User: The target is a DUF2442 domain-containing protein from Bacillota.

Target sequence: MQDYFPVVVQVIPLDNYHVQVFFDNGKIVEYDASSLLQGEVFKPLQDIQVFKDTCTVLNDTLAWDISGDRSLSECIDLDPFMLYELESINHLIA

Starting minibinder: MYVRVFKIGDKYYVLRIFYDKNGNIIDAEFYYLADDGELIPVDIDDPDIKKYIYLYYRYYILR

Structure prediction before any mutation:
């Protein structure tokens, strides 16, 4: 038996620094990135316009394309397992 | 430079990976991400960090 390996296929950034994250098996979670952004390395994302404009899927997970090049090796991303463990919000959207 | 945020137990960590011109990894730095956003260096010999490095390398670098 192989464990499910989470793959993110879509992200939707929101105005409150939350991101709705869609996995390839249909699970949807809402990630609160606001506490993450307090770190110095994440300072560019504190601008909500940058947060939303750079938010994308890279490396099969939630990412921010800070370089603008869509580089898999020059982005900020989140381990999909930490996103997948969040409680599903499918019942609120579907 | 590549930045990944990950979680072990209830703690969040940051991995930074540095590449050369050819795309080879030349350095990796691990930090504990404190609640106030401070990045605190962690010992790469920590068993949980070594386990994450192995899983990350196997699943994201080697396919």
């Amino acid at each position: 038996m192989q464990d499910y390996f989470p793959v993110v296929v879509q992200v939707i950034p929101l105005d409150n620094y939350h991101v709705q994250v869609f996995f390839d098996n249909g699970k949807i979670v809402e990630y609160d990135a606001s506490s993450l952004l307090q770190g110095e390395v994440f300072k560019p994302l504190q601008d909500i316009q940058v947060f939303k404009d750079t938010c994308t899927v890279l490396n099969d997970t939630l990412a921010w394309d800070i370089s603008g090049d869509r580089s898999l090796s020059e982005c900020i991303d989140l381990d999909p397992f930490m996103l997948y463990e969040l409680e599903s919000i499918n019942h609120l959207i579907a | 430079m590549y930045v990944r945020v990950f979680k072990i137990g209830d703690k969040y960590y940051v991995l930074r990976i540095f590449y050369d011109k050819n795309g080879n990894i030349i350095d990796a730095e691990f930090y504990y991400l404190a609640d106030d956003g401070e990045l605190i260096p962690v010992d790469i010999d920590d068993p949980d960090i070594k386990k994450y490095i192995y899983l990350y390398y196997r699943y994201y670098i080697l396919r």

Advisor: All structures and binding outcomes here are computed predictions, not experimental measurements.

User: With the binder mutation Tyr59 to Arg, does it still hold onto the target as well?

Advisor: Yes, and it is predicted to hold better, so this becomes the incumbent. From the binder's helix, tyrosine touches only target Phe5, while arginine also reaches Phe81. Its long, cationic side chain may suit these aromatic rings.

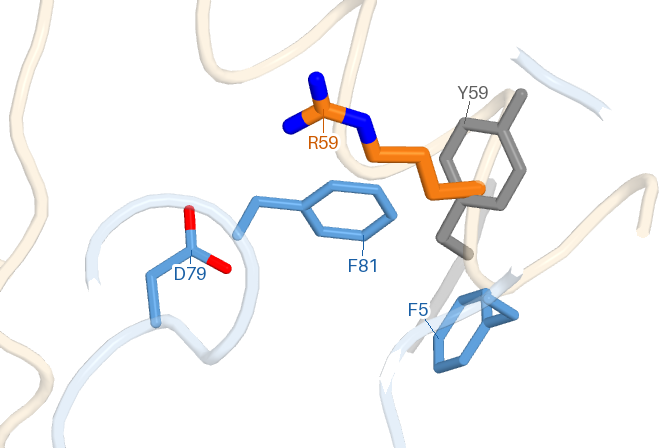
Tyr59 to Arg, with the old side chain gray, the new one orange, and target Phe5, Asp79 and Phe81 blue. Each close-up shows one of several predicted models, with close polar atoms joined by dashes; the text goes by what most predictions agree on, which may be fewer bonds.

User: Is Met1 to Gln, Val3 to Trp and Val5 to Phe an improvement or a regression?

Advisor: A large predicted regression, with no reliable bound structure. In the incumbent, both valines belong to the first strand, whose backbone hydrogen-bonds to target Cys75, Asp77 and Asp79. Binder Val5 also nestles among target Leu36, Phe42, Leu78 and Met82. Bulky rings may not fit, though no mutation is isolated.

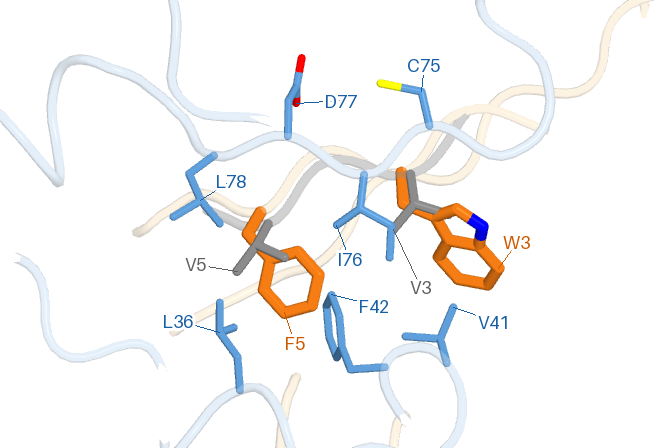
Val5 to Phe and Val3 to Trp, with target Leu36, Phe42, Ile76 and Leu78.

User: How does binding shift, if at all, with Val3 to Ser, Lys7 to Met and Tyr52 to Asn?

Advisor: Predicted binding shifts sharply downward. Serine keeps the backbone bonds but puts a polar group against target Ile76, and methionine gives up the salt bridge to target Glu85. Binder Tyr2 also loses target Ser73, and Asn52 has no lasting contact. Several losses may add up.

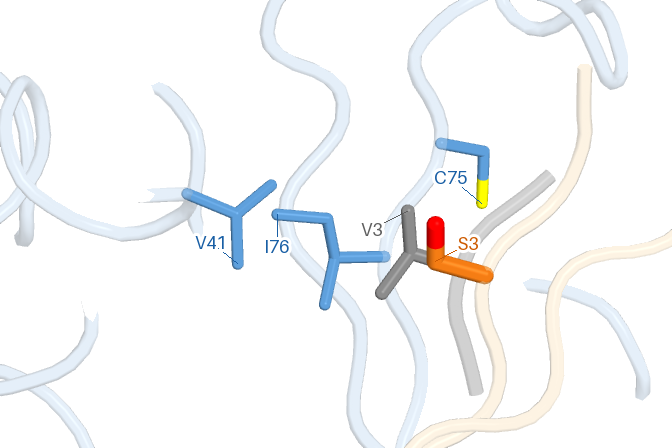
Val3 to Ser, with target Val41, Cys75 and Ile76.

User: Does Val3 to Ser with Tyr19 to Phe and Arg58 to Lys hold on as well as the incumbent?

Advisor: No, it is predicted to hold less well. Binder residue 19 moves from target Ser73 to Leu72, residue 58 stays off the interface, and Tyr2 again loses its bond to the target. Serine features in both weaker variants, suggesting that target Ile76 prefers a nonpolar neighbor.

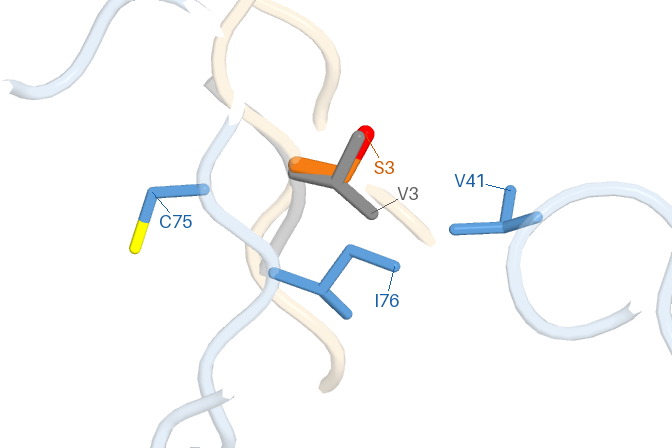
Val3 to Ser beside target Val41, Cys75 and Ile76.

User: Is Val3 to His with Phe6 to Met a gain or a loss?

Advisor: A loss in modelled binding. Histidine adds target Val41 to the Ile76 contact, and methionine lies against target Asp79 as phenylalanine does. Binder Tyr2 loses target Ser73 once more, so a polar residue 3 may unsettle this end of the strand.

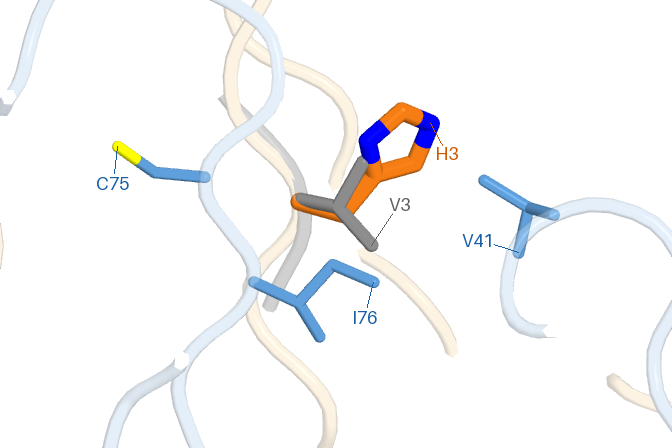
Val3 to His, with target Val41, Cys75 and Ile76.

User: Which way, if any, does binding move with Tyr2 to Arg and Ile53 to Leu?

Advisor: Upward in the prediction, and both mutations join the incumbent. Arginine keeps the backbone bond to target Ser73, reaches Asn59, and replaces tyrosine's hydrogen bond to Asp77 with a salt bridge. That charge pairing is the likelier cause, since binder Leu53 makes no steady contact. Binder Val5 loses target Met82, which appears tolerable.

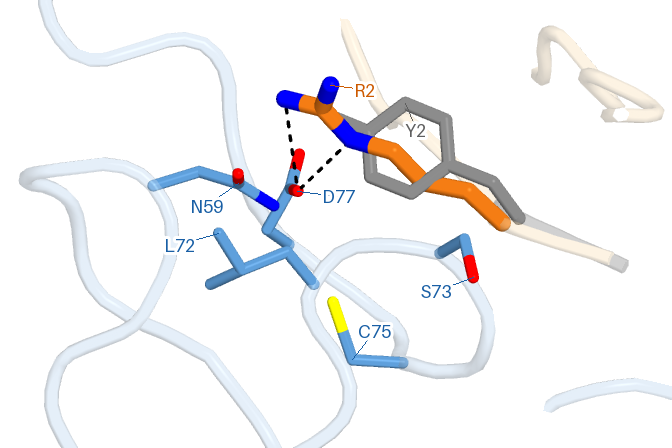
Tyr2 to Arg, with target Asn59, Ser73 and Asp77.

User: Does the binder hold as well with Arg4 to Ser, Phe6 to Asn and Arg63 to Lys?

Advisor: No, its predicted hold is weaker. Arg4 forms a salt bridge with target Asp77 and rests against Leu78 and Asp79, whereas serine offers only a hydrogen bond to Asp77. That loss may outweigh the new hydrogen bond from binder Asn6 to target Asp79. Lysine keeps the contact with target Phe5.

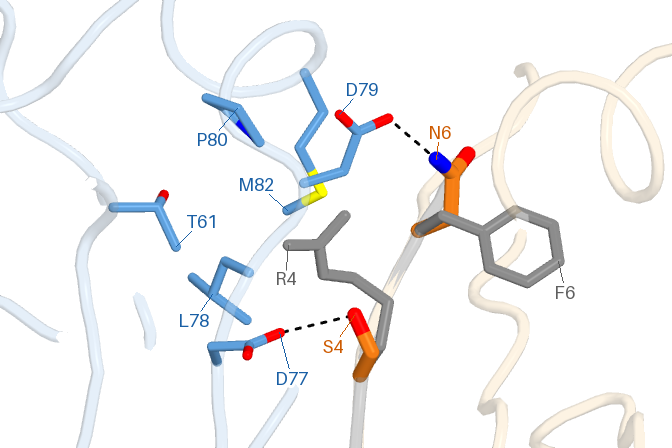
Arg4 to Ser and Phe6 to Asn, with target Asp77, Leu78 and Asp79.

User: Is Arg2 to Glu, Arg4 to Asp and Tyr60 to Leu an improvement or a regression?

Advisor: A large computed regression, and the binder cannot be placed with confidence. Both arginines that pair with target Asp77 become acids, which probably repel it. Removing the binder ring that meets target Phe5 may also contribute.

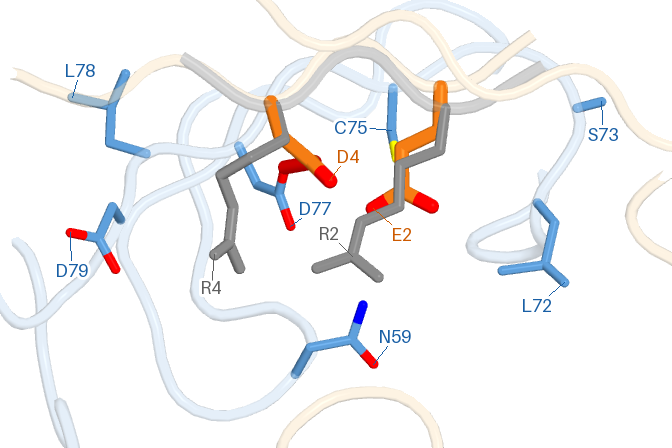
Arg2 to Glu and Arg4 to Asp, with target Ser73, Asp77 and Asp79.

User: How does binding respond to Arg2 to Val alone?

Advisor: It is predicted to fall steeply. Valine keeps the backbone bond to target Ser73 but loses Asn59 and the Asp77 salt bridge, while binder Arg4 slips off target Leu78 and Asp79. This isolates the importance of Arg2, probably for its reach and charge.

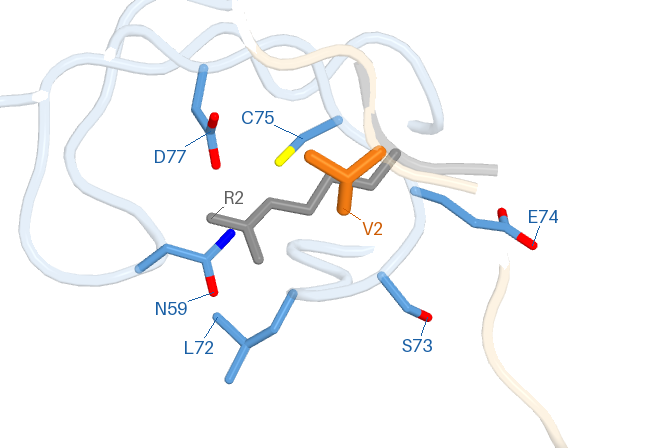
Arg2 to Val, with target Asn59, Ser73, Cys75 and Asp77.

User: Does Arg2 to Ala with Val3 to Ile hold on as well as the incumbent?

Advisor: No, it is expected to hold less well. Alanine cannot pair with target Asp77, and binder Val14 loses target Phe42. Isoleucine touches target Val41 as well as Ile76, apparently without making up the difference.

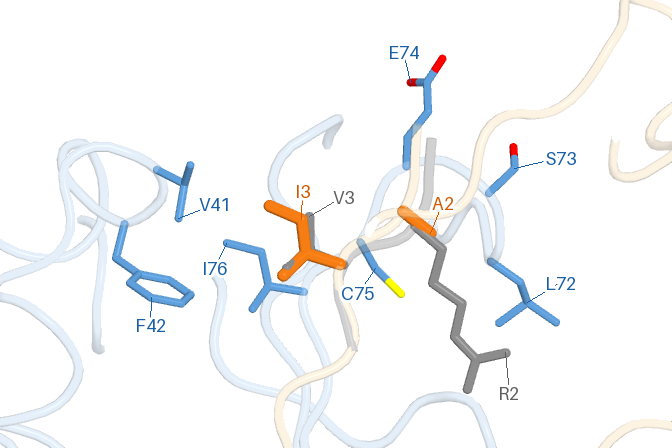
Val3 to Ile and Arg2 to Ala, with target Val41, Ser73 and Ile76.

User: Is Tyr12 to Ile, Tyr19 to Phe and Asp35 to Pro a step forward or back?

Advisor: A step forward in predicted binding, making this the incumbent. Isoleucine gives up tyrosine's hydrogen bond to target Tyr31 and its contact with Leu36, and only grazes Met82. However, binder Leu33 now meets target Leu36, and binder Lys7 forms a salt bridge with target Glu85. Phenylalanine stays against target Ser73, and proline, like aspartate, just brushes target Gln38. Repacking or a stiffer loop may help, but no single mutation can take the credit.

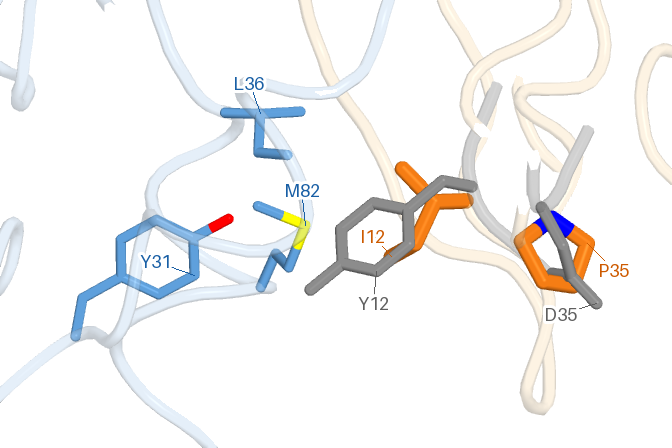
Tyr12 to Ile and Asp35 to Pro, with target Tyr31, Leu36 and Met82.

User: Does binding shift with Met1 to Pro?

Advisor: Not appreciably in the prediction, so the incumbent stays. Proline loses methionine's backbone hydrogen bond to target Ser73, and binder Leu33 loses target Leu36. Neither contact seems essential.

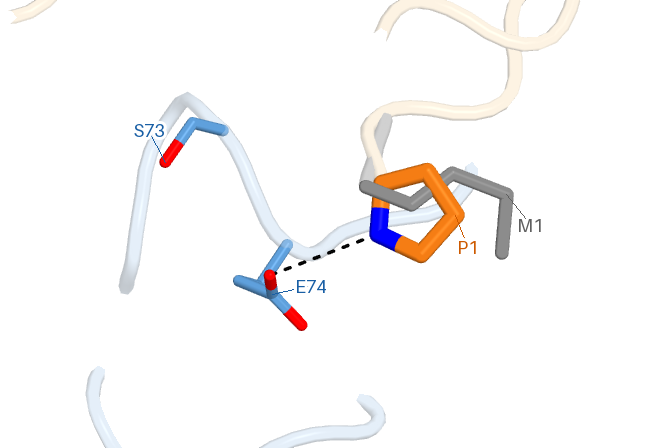
Met1 to Pro, with target Ser73 and Glu74.

User: Does the Tyr32 to Glu variant hold on as well as before?

Advisor: No, it is predicted to hold less well. Neither residue at this third-strand position steadily touches the target, so contacts do not explain it. Glutamate might support the binder's sheet less well, or be disfavored near an acidic target.

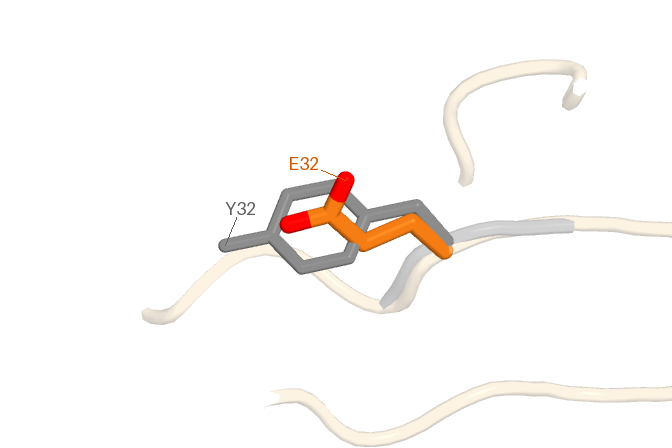
Tyr32 to Glu, with no target residue close enough to draw.

User: Is Ile49 to Val an improvement or a regression?

Advisor: Neither; modelled binding is on par, and the incumbent stays. The mutation trims a helix side chain that has no lasting target contact in either form.

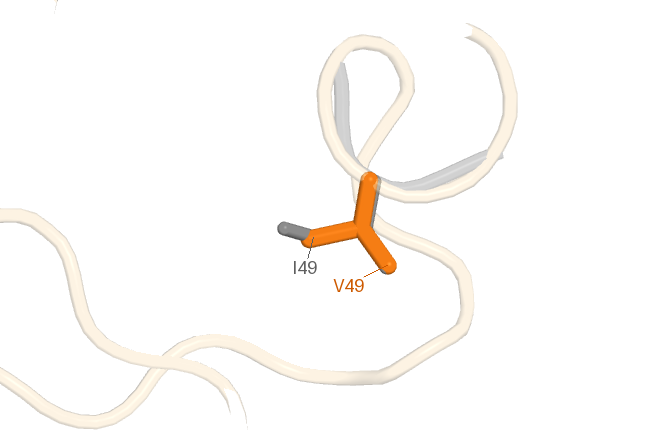
Ile49 to Val, with no target residue nearby.

User: How does binding shift, if at all, with Asn22 to Lys?

Advisor: Predicted binding stays about level, so the mutation is not kept. Neither loop residue engages the target, suggesting that positive charge does little without a partner.

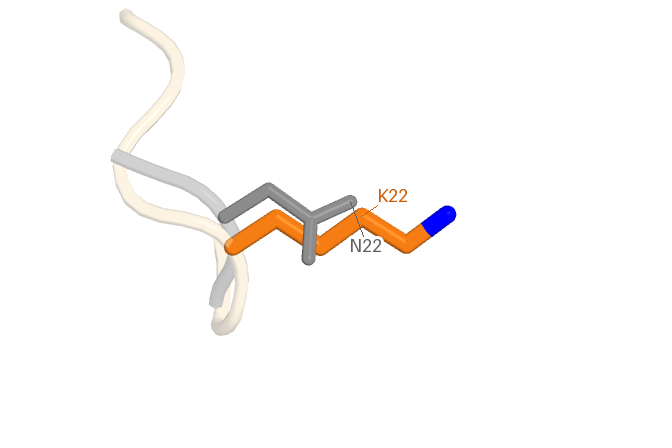
Asn22 to Lys, with no target residue in range.

User: Does the hold stay as good with Arg2 to Ser, Val3 to Ile and Glu38 to Thr?

Advisor: No, it is predicted to be far weaker. Isoleucine adds target Val41 and Phe42, but serine loses target Asn59 and the Asp77 salt bridge. Binder residue 38 has no steady contact either way. Extra nonpolar packing again seems unable to replace Arg2.

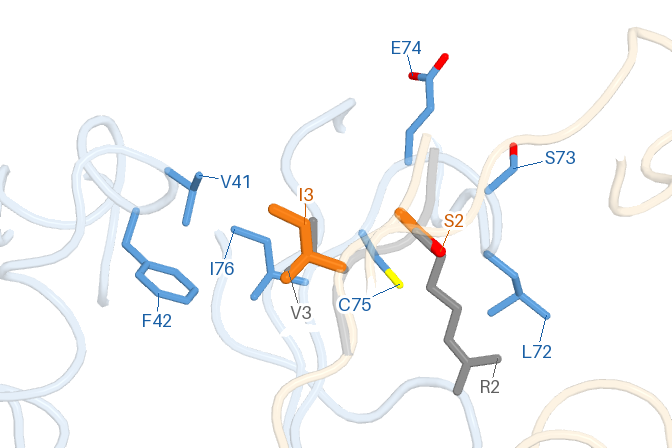
Val3 to Ile and Arg2 to Ser, with target Val41, Phe42, Ser73 and Ile76.

User: Is Tyr56 to Phe a gain or a loss?

Advisor: A predicted loss. Neither version of this helix residue steadily contacts the target. Elsewhere, binder Leu33 and Arg63 lose target Leu36 and Phe5 respectively, while binder Tyr52 gains target Asp79. The hydroxyl may matter indirectly, but the cause is unclear.

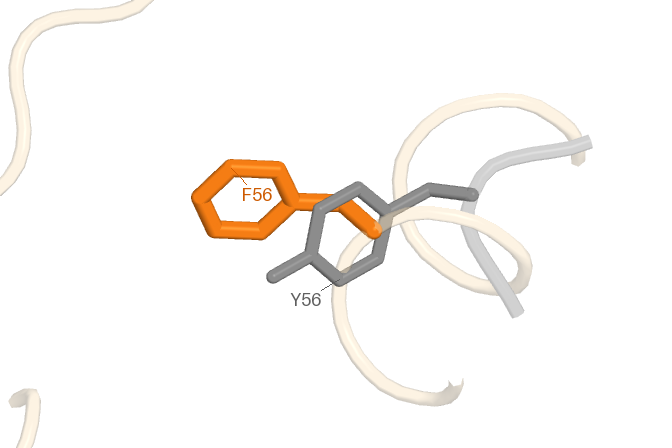
Tyr56 to Phe, with no target residue close enough to show.

User: Which way, if any, does binding move with Met1 to Pro and Tyr57 to Lys?

Advisor: Computed binding hardly moves, and the incumbent stays. Proline again drops the backbone bond to target Ser73, while binder residue 57, in the helix, has no regular partner on the target before or after.

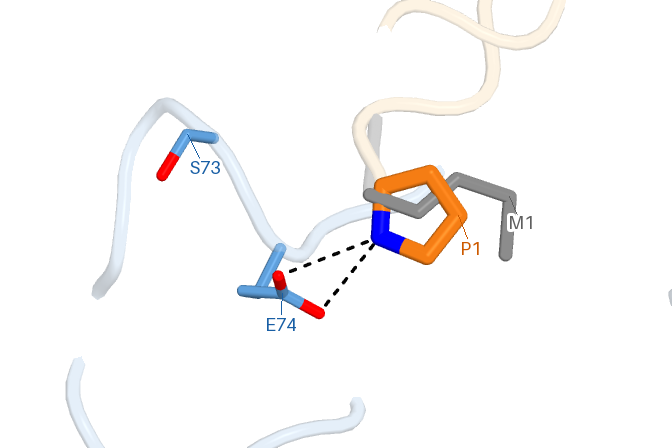
Met1 to Pro beside target Ser73 and Glu74.

User: Which design is best overall, and what does this target want from a binder?

Advisor: The best design is: MRVRVFKIGDKIYVLRIFFDKNGNIIDAEFYYLAPDGELIPVDIDDPDIKKYLYLYYRRYILR

It carries Tyr2 to Arg, Tyr12 to Ile, Tyr19 to Phe, Asp35 to Pro, Ile53 to Leu and Tyr59 to Arg. It is predicted to bind far better than the start, with a confidently modelled interface.

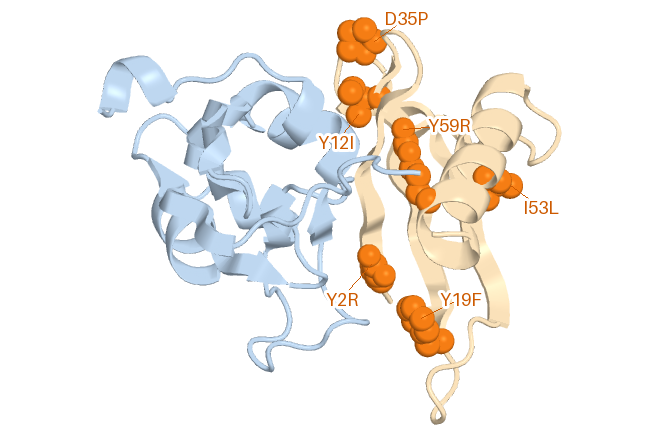
The final complex, with the target pale blue, the binder pale orange and the changed side chains as orange spheres.

The predictions favor a first strand that pairs its backbone with target Ser73, Cys75, Asp77 and Asp79. Arginines at binder positions 2 and 4 form salt bridges with target Asp77, the evidence being clearest for Arg2, and binder Lys7 pairs with target Glu85. Compact nonpolar residues suit binder positions 3 and 5, the former against target Ile76 and the latter among Leu36, Phe42, Leu78 and Met82. Binder Val14, Leu33 and Leu39 extend that nonpolar surface. Binder Arg59 is favored over tyrosine beside target Phe81, while binder Tyr60 and Arg63 cover target Phe5.

The predictions disfavor short or acidic side chains at binder positions 2 and 4. They also argue against polar residues at 3 and large rings at 3 and 5, though only from combined mutations. Binder positions 1, 22, 49 and 57 tolerate the changes tried, but Tyr32 to Glu and Tyr56 to Phe weaken predicted binding even without steady target contact.